# Side-chain changes in a minibinder against yeast YML079W

The target is the uncharacterized protein YML079W from Saccharomyces cerevisiae.

Target sequence: MSANVQEAANAAIEPASFVKVPMPEPPSSLQQLINDWQLIKHREGGYFKETDRSPYTMEVEKPVNGGSGNTEMVTRNQSTLIYYLLTPDSPIGKFHKNINRIIHILQRGKGQYVLVYPDGQVKSFKVGFDYKNGEVSQWVVPGGVFKASFLLPNEEFDNGFLISEVVVPGFDFEDHTFLKGEDELKHLVGPEKAAELAFLA

Starting minibinder sequence: GEPVDPNDPEAVKQALRETYAALRRSMALHAAGTLGEGEMKALIKLIDKLEDRASYLQALLTPEEQAEVDRTYQQQ

Co-folded model of the target and the binder:
Amino acid sequence: MSANVQEAANAAIEPASFVKVPMPEPPSSLQQLINDWQLIKHREGGYFKETDRSPYTMEVEKPVNGGSGNTEMVTRNQSTLIYYLLTPDSPIGKFHKNINRIIHILQRGKGQYVLVYPDGQVKSFKVGFDYKNGEVSQWVVPGGVFKASFLLPNEEFDNGFLISEVVVPGFDFEDHTFLKGEDELKHLVGPEKAAELAFLA
Amino acid sequence: GEPVDPNDPEAVKQALRETYAALRRSMALHAAGTLGEGEMKALIKLIDKLEDRASYLQALLTPEEQAEVDRTYQQQ
Repeated sequence: MSANVQEAANAAIEPASFVKVPMPEPPSSLQQLINDWQLIKHREGGYFKETDRSPYTMEVEKPVNGGSGNTEMVTRNQSTLIYYLLTPDSPIGKFHKNINRIIHILQRGKGQYVLVYPDGQVKSFKVGFDYKNGEVSQWVVPGGVFKASFLLPNEEFDNGFLISEVVVPGFDFEDHTFLKGEDELKHLVGPEKAAELAFLA
Repeated sequence: GEPVDPNDPEAVKQALRETYAALRRSMALHAAGTLGEGEMKALIKLIDKLEDRASYLQALLTPEEQAEVDRTYQQQ
């Protein structure tokens, strides 16, 4: 399922005006949701809340400094689950990557994802429930792949975009890396594509 | 968090470990949902500050130094 989506993924990247120039406040309905669910503004953009963290743990191998093939064992919770929300006042999830793959599940609204692979390949796809027009509602981002997202206009959820993310092994702050600005992006994808994607960096 | 010498990688790594520990505790408390509204609002602001501090401290470290930050366990 997700592999077929990635092979077909080639959506045009045409952000709405409120993505390029965010609004000062979310619509009242989305503000109410943020308040009621006590969502936290995320440094990558958007809002989030961790809703589950498995009490069971596992040992995973983590590469050590130098990259010489040495690893160390670290402990992680077996899984974590969050809600993640984009709104017109915070319509972008900036490029970042995680060591581990992340399972994404649409809850409501519409958005678009942009993936940048280590070899510089760029894929983009729209998220929504209209599968007949190529929208996906479940997708997996592999570990080590930079991902970014942006809000698509929609009436169904007052221009909101709400998803769940499951990380296995569970999320830890040391597994997360932001893309370091437009220069890193240019190195990965070349100057023309980097200019197109700069609003996500 | 208190200021840390940005030219002392061992101090920066230790501050980052402490910041991650504080984030893990604060996120657990946030997820539990047991606080009153005012306390929860204050906790959300604290988490935001801790996230900013973690980003600042990470930016001071090389990738190799970042890999050396030890957060070995979340308490079970």

All structures and binding outcomes here are computational estimates, and none has been measured.

## Mutant 1: E64L

With E64L in place, the binder is predicted to match the starting design. The glutamate, in binder helix 3, only grazes target N65, while leucine rests against neighbouring G66 in the same loop. Glycine offers little surface for burying a hydrophobic side chain, which may be why the contact adds nothing. The starting design remains the current lead.

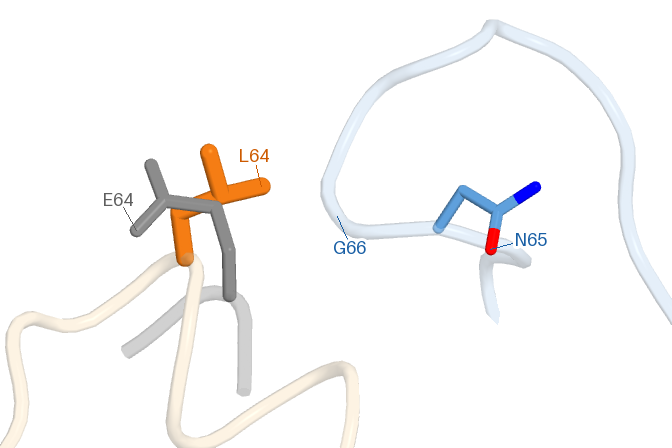
E64L beside target N65 and G66, with the old side chain in gray, the new one in orange and target residues in blue. Only one of the repeated predictions is pictured each time, with dashes for its possible hydrogen bonds; the text counts only contacts that most of the models share.

## Mutant 2: D48E

D48E, compared with the current lead, is predicted to enhance affinity greatly. The aspartate in binder helix 2 hardly reaches target K41. Glutamate, one methylene longer, lies against target strand residues I40 and K41 and hydrogen bonds to the K41 backbone. Since the charge is unchanged, reach is the likely explanation. Farther along the helix, binder E51 picks up target F48 and binder S55 meets target R43. D48E is carried forward.

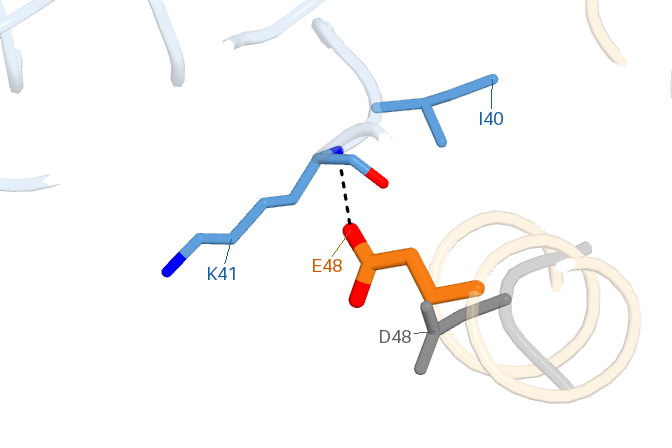
D48E with target I40 and K41.

## Mutant 3: E64H

With E64H installed, the design is expected to prove an equivalent binder to the current lead. Where glutamate only brushes target N65, histidine sits against it and forms a hydrogen bond. A bond to a polar loop residue may do little more than replace one to water. Neither replacement at binder position 64 shifts the prediction, and E64 stays.

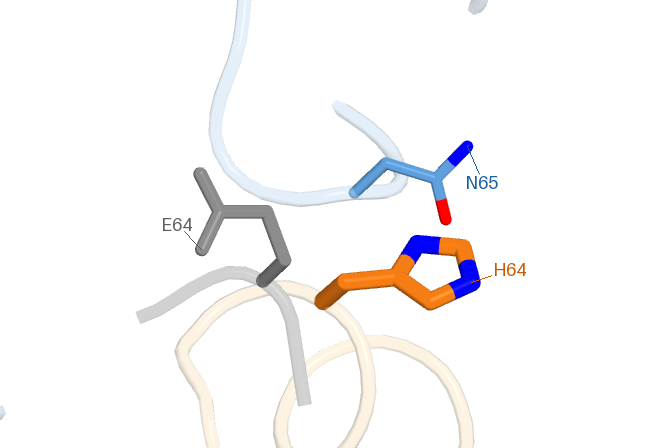
E64H with target N65.

## Mutant 4: M40G

As for M40G, the modelled binder ends up binding far worse than the current lead. Methionine in binder helix 2 lies against target Q38, and glycine keeps only a trace of that contact. Binder M27 also loses target I40, and binder E51 loses target F48. Glycine both removes packing surface and tends to destabilize helices, so either effect could contribute. M40 is retained.

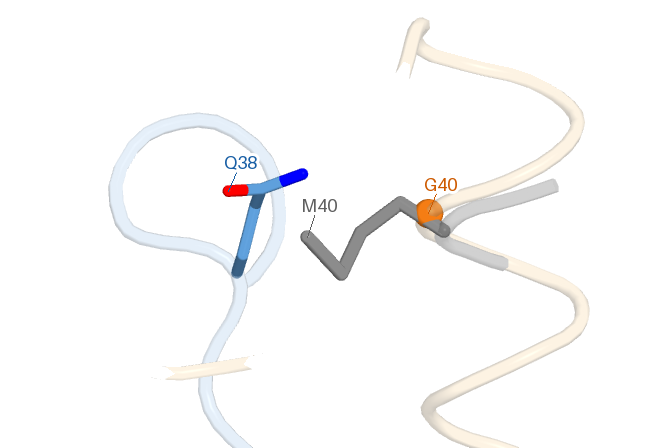
M40G with target Q38.

## Mutant 5: A31R

The model suggests that A31R leaves affinity higher than that of the current lead. Alanine in binder helix 1 scarcely reaches target E50. Arginine extends along target strand residues E50, T51, D52 and R53 and forms a salt bridge with E50. It also comes near the positive charge of R53, but the added packing and ion pair appear to outweigh that repulsion. A31R joins D48E in the current lead.

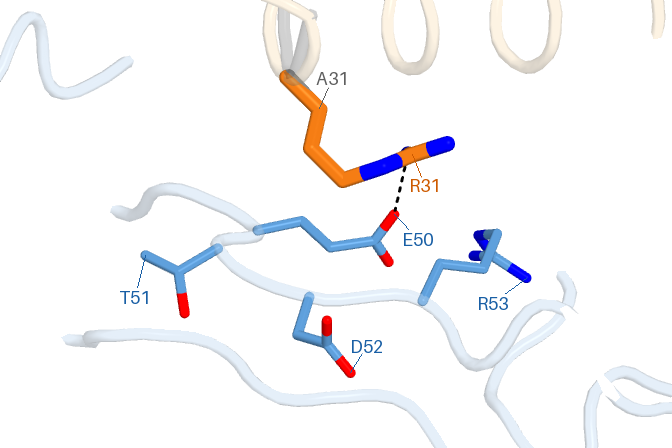
A31R with target E50, T51, D52 and R53.

## Mutant 6: I44R

Predicted affinity following I44R, with the current lead as reference, decreases slightly. Isoleucine in binder helix 2 touches target Q38 and I40. Arginine keeps both contacts and adds a hydrogen bond to Q38, but binder E48, one turn away, loses its contact with target I40. A compact hydrophobic side chain probably suits this partly nonpolar patch better than a long, charged one. I44 stays.

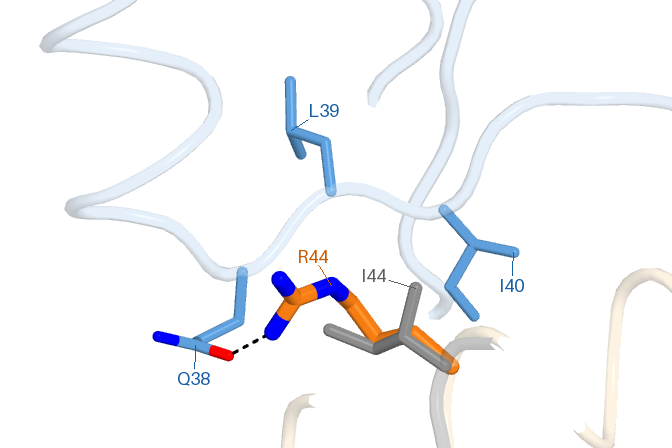
I44R with target Q38, L39 and I40.

## Mutant 7: D52E

With D52E in place, the binder matches the current lead in the predictions. The aspartate in binder helix 2 forms a salt bridge with target R43, whereas glutamate finds no lasting partner. Meanwhile, binder E64 and E68 gain contacts with target N65. Either these compensate or the bridge is worth little. Unlike at position 48, the extra methylene brings no benefit, and the binder keeps D52.

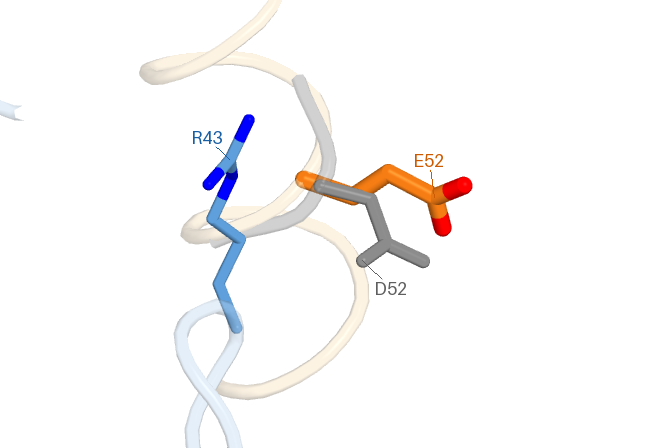
Binder change D52E with target R43.

## Mutant 8: Y20W

Y20W, compared with the current lead, is predicted to preserve affinity. Tyrosine in binder helix 1 leans on F173 and E174 in a target helix, and tryptophan covers the same pair. A broad aromatic face seems to be what counts, with no evident need for the hydroxyl and no reward for a larger ring system. Y20 is retained.

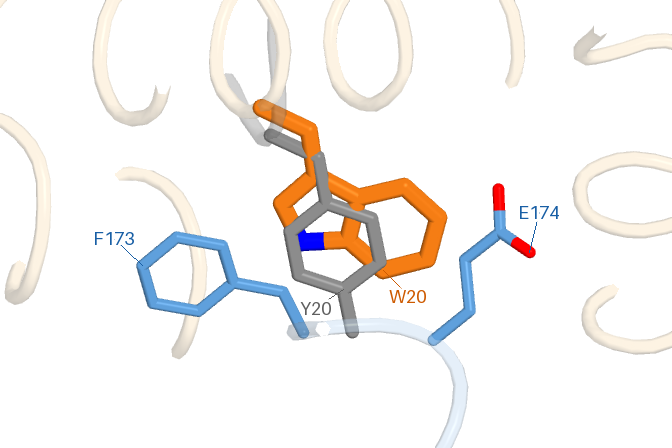
Y20W with target F173 and E174.

## Mutant 9: Q74P

With Q74P installed, the design is expected to be a weaker binder than the current lead. Glutamine in the binder's C-terminal loop hydrogen bonds to target E174. Proline cannot donate that bond and touches target N77 instead. Its constrained backbone may redirect the tail, since binder R71 and Y73 also find new contacts. Farther away, binder E48 loses its packing against target K41, so the cost may not be purely local. Q74 stays.

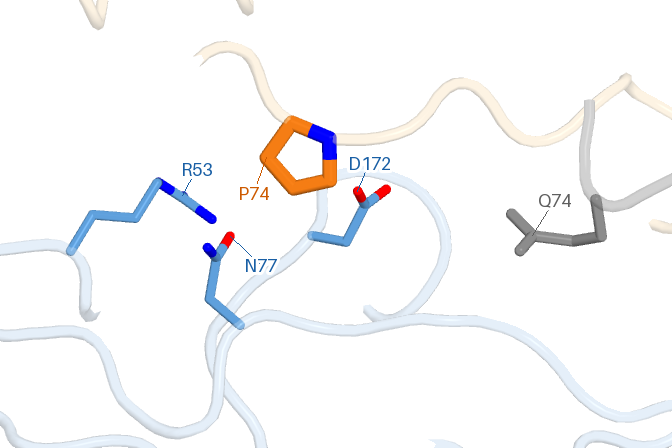
Q74P with target R53, N77 and D172, the old binder laid onto the new pose.

## Mutant 10: Q58F

As for Q58F, the binder ends up with poorer predicted binding than the current lead. Glutamine in binder helix 2 hydrogen bonds to the backbone of target H176. Phenylalanine loses that bond and only skims target H176 and T177, and the backbone bond from binder L61 to target K180 also disappears. A bulky, rigid ring may be hard to accommodate beside this strand, so the missing bonds need not be the cause. The change is dropped.

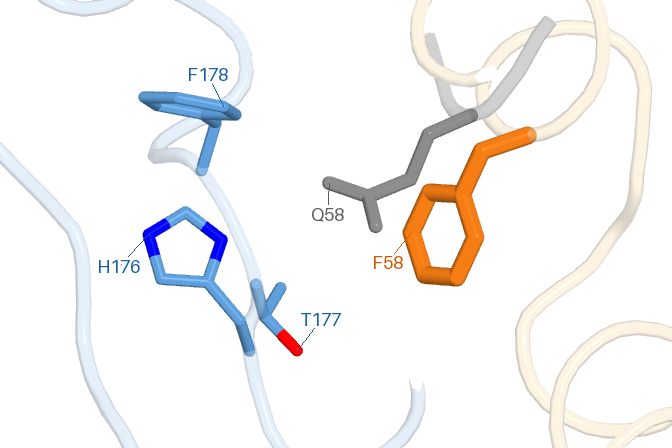
Q58F with target H176, T177 and F178.

## Mutant 11: D70R

The model suggests that D70R leaves affinity slightly above that of the current lead. Aspartate in the binder's C-terminal loop pairs with target K62 but also sits near the negative charge of target E174. Arginine gives up both contacts to form a salt bridge with target E72. Exchanging one ion pair for another while relieving a repulsion could explain the small gain. D70R is carried forward with D48E and A31R.

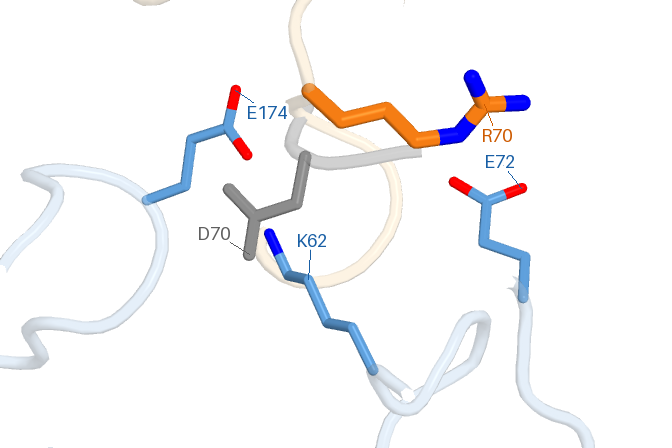
D70R with target K62, E72 and E174.

## Mutant 12: Q66Y

Computed affinity following Q66Y is maintained at the level of the current lead. Glutamine in binder helix 3 makes only glancing contact with target T177. Tyrosine rests against target E174 and hydrogen bonds to the backbones of F173, E174 and H176. However, binder Q58 loses its bonds to the backbones of target H176 and F178, so one set of interactions may simply replace another. The change is not kept.

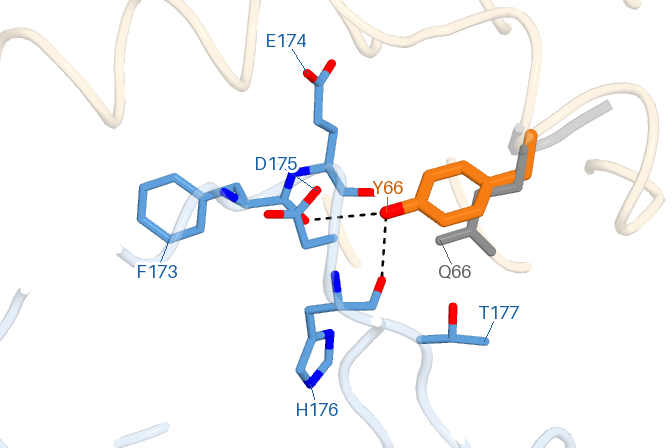
Q66Y with target F173, E174, D175, H176 and T177.

## Mutant 13: Q66H

With Q66H in place, the binder is predicted to perform on a par with the current lead. Like glutamine, histidine stays at the fringe, just brushing target E174, H176 and T177. Binder Q58 again loses its bonds to the target backbone, this time with no replacements from position 66. That suggests those bonds contribute little, although new contacts from binder E64 to target N65 and G66 could mask a cost. Q66 stays.

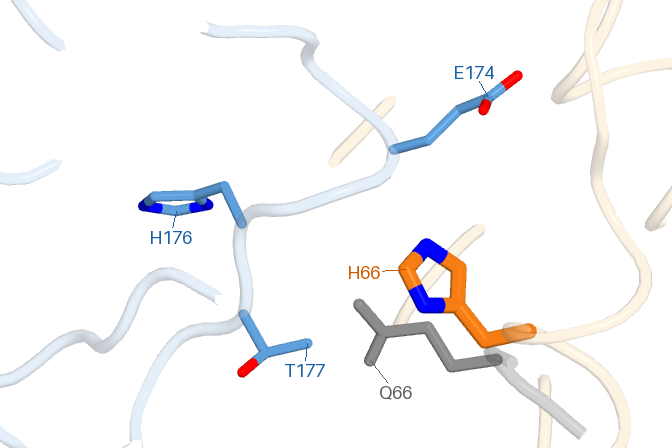
Q66H with target E174, H176 and T177.

## Mutant 14: Q58A

Q58A, compared with the current lead, is predicted to preserve affinity. In this lead, binder Q58 touches target F178 and hydrogen bonds to the backbones of H176 and F178. Alanine makes no persistent contact, though binder S55 gains a hydrogen bond to target E44. The glutamine's bonds thus appear dispensable, which points to bulk or shape as the likelier problem with Q58F. The current lead is unchanged.

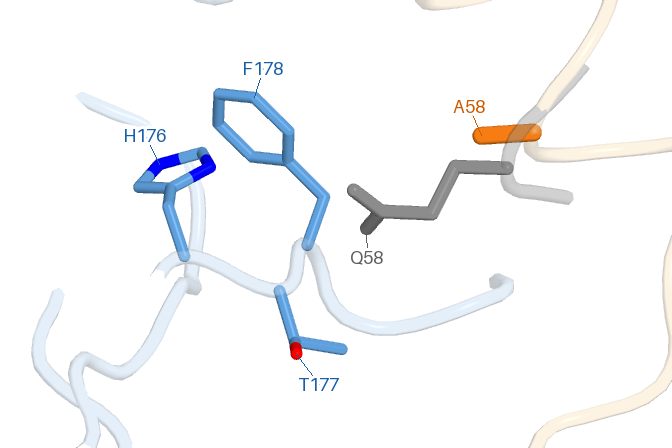
Q58A with target H176, T177 and F178.

## Mutant 15: Y20V

With Y20V installed, the design is expected to prove a far poorer binder than the current lead. Valine holds neither of tyrosine's contacts with target F173 and E174, and the binder shifts on the target. Binder R24 loses its salt bridge to target E174, and binder M27 leaves target I40 and F48. A short, branched side chain, also less suited to a helix, apparently cannot keep helix 1 seated. The change is dropped.

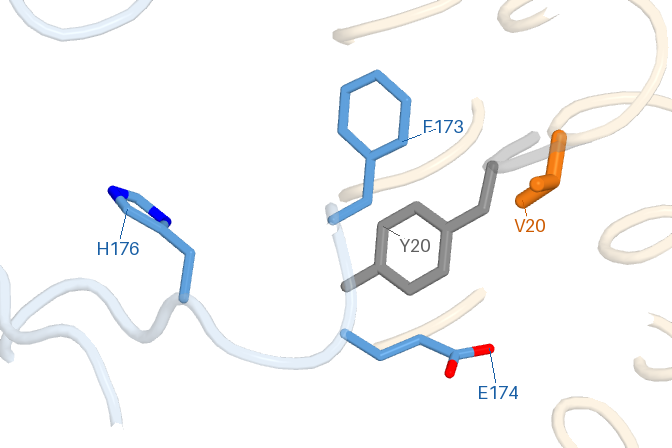
Y20V with target F173, E174 and H176.

## Mutant 16: Y20M

As for Y20M, the modelled binder ends up binding worse than the current lead. Methionine retains tyrosine's contact with target F173 but loses E174, and the binder again changes position. Binder M27 separates from target F173, and binder E51 from target F48. The penalty is milder than with valine, suggesting that a long, flexible hydrophobic chain partly substitutes for an aromatic ring. Y20 stays.

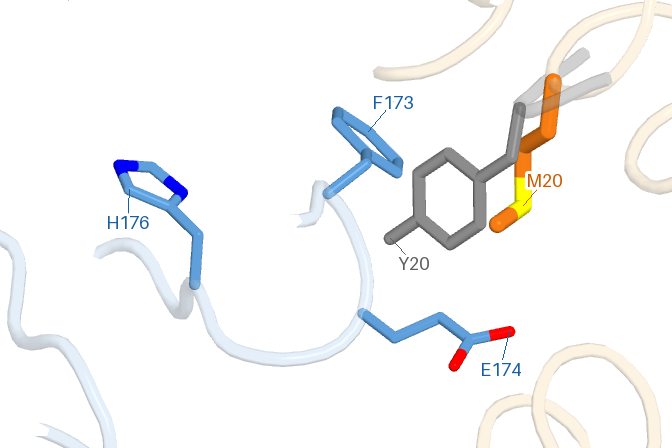
Y20M with target F173, E174 and H176.

## The final design: A31R/D48E/D70R

The best design overall carries A31R/D48E/D70R and is predicted to bind far better than the start.

Final sequence: GEPVDPNDPEAVKQALRETYAALRRSMALHRAGTLGEGEMKALIKLIEKLEDRASYLQALLTPEEQAEVRRTYQQQ

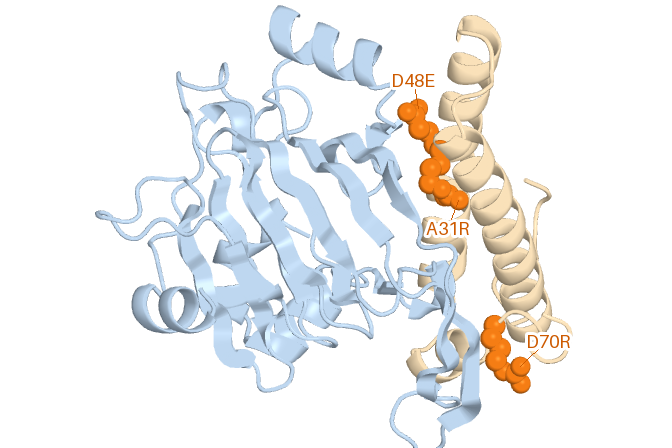
The whole final complex, with the target in pale blue, the binder in pale orange and the side chains that differ from the start as orange spheres.

## What the predictions favor against this target

On binder helix 1, the predictions favor an aromatic residue at position 20, tyrosine or tryptophan, against target F173 and E174. They also favor arginine at 31, long enough to follow the target strand and pair with E50. Binder L23, R24, M27 and H30 line the interface between these positions, though their contributions are untested.

On helix 2, the largest predicted gain comes from glutamate at 48, which reaches target I40 and the K41 backbone. Methionine at binder position 40 is strongly preferred to glycine beside target Q38, and isoleucine at 44 is slightly preferred to arginine. In the binder's tail, arginine at 70 adds a small benefit opposite target E72.

The predictions also argue against valine or methionine at binder position 20, phenylalanine at 58 and proline at 74. They are indifferent to the changes tried at 52, 64 and 66, and to alanine at 58, even though polar bonds come and go. What they favor most is side chains with the reach and shape to stay seated against target F173 and the stretch from Q38 to K41.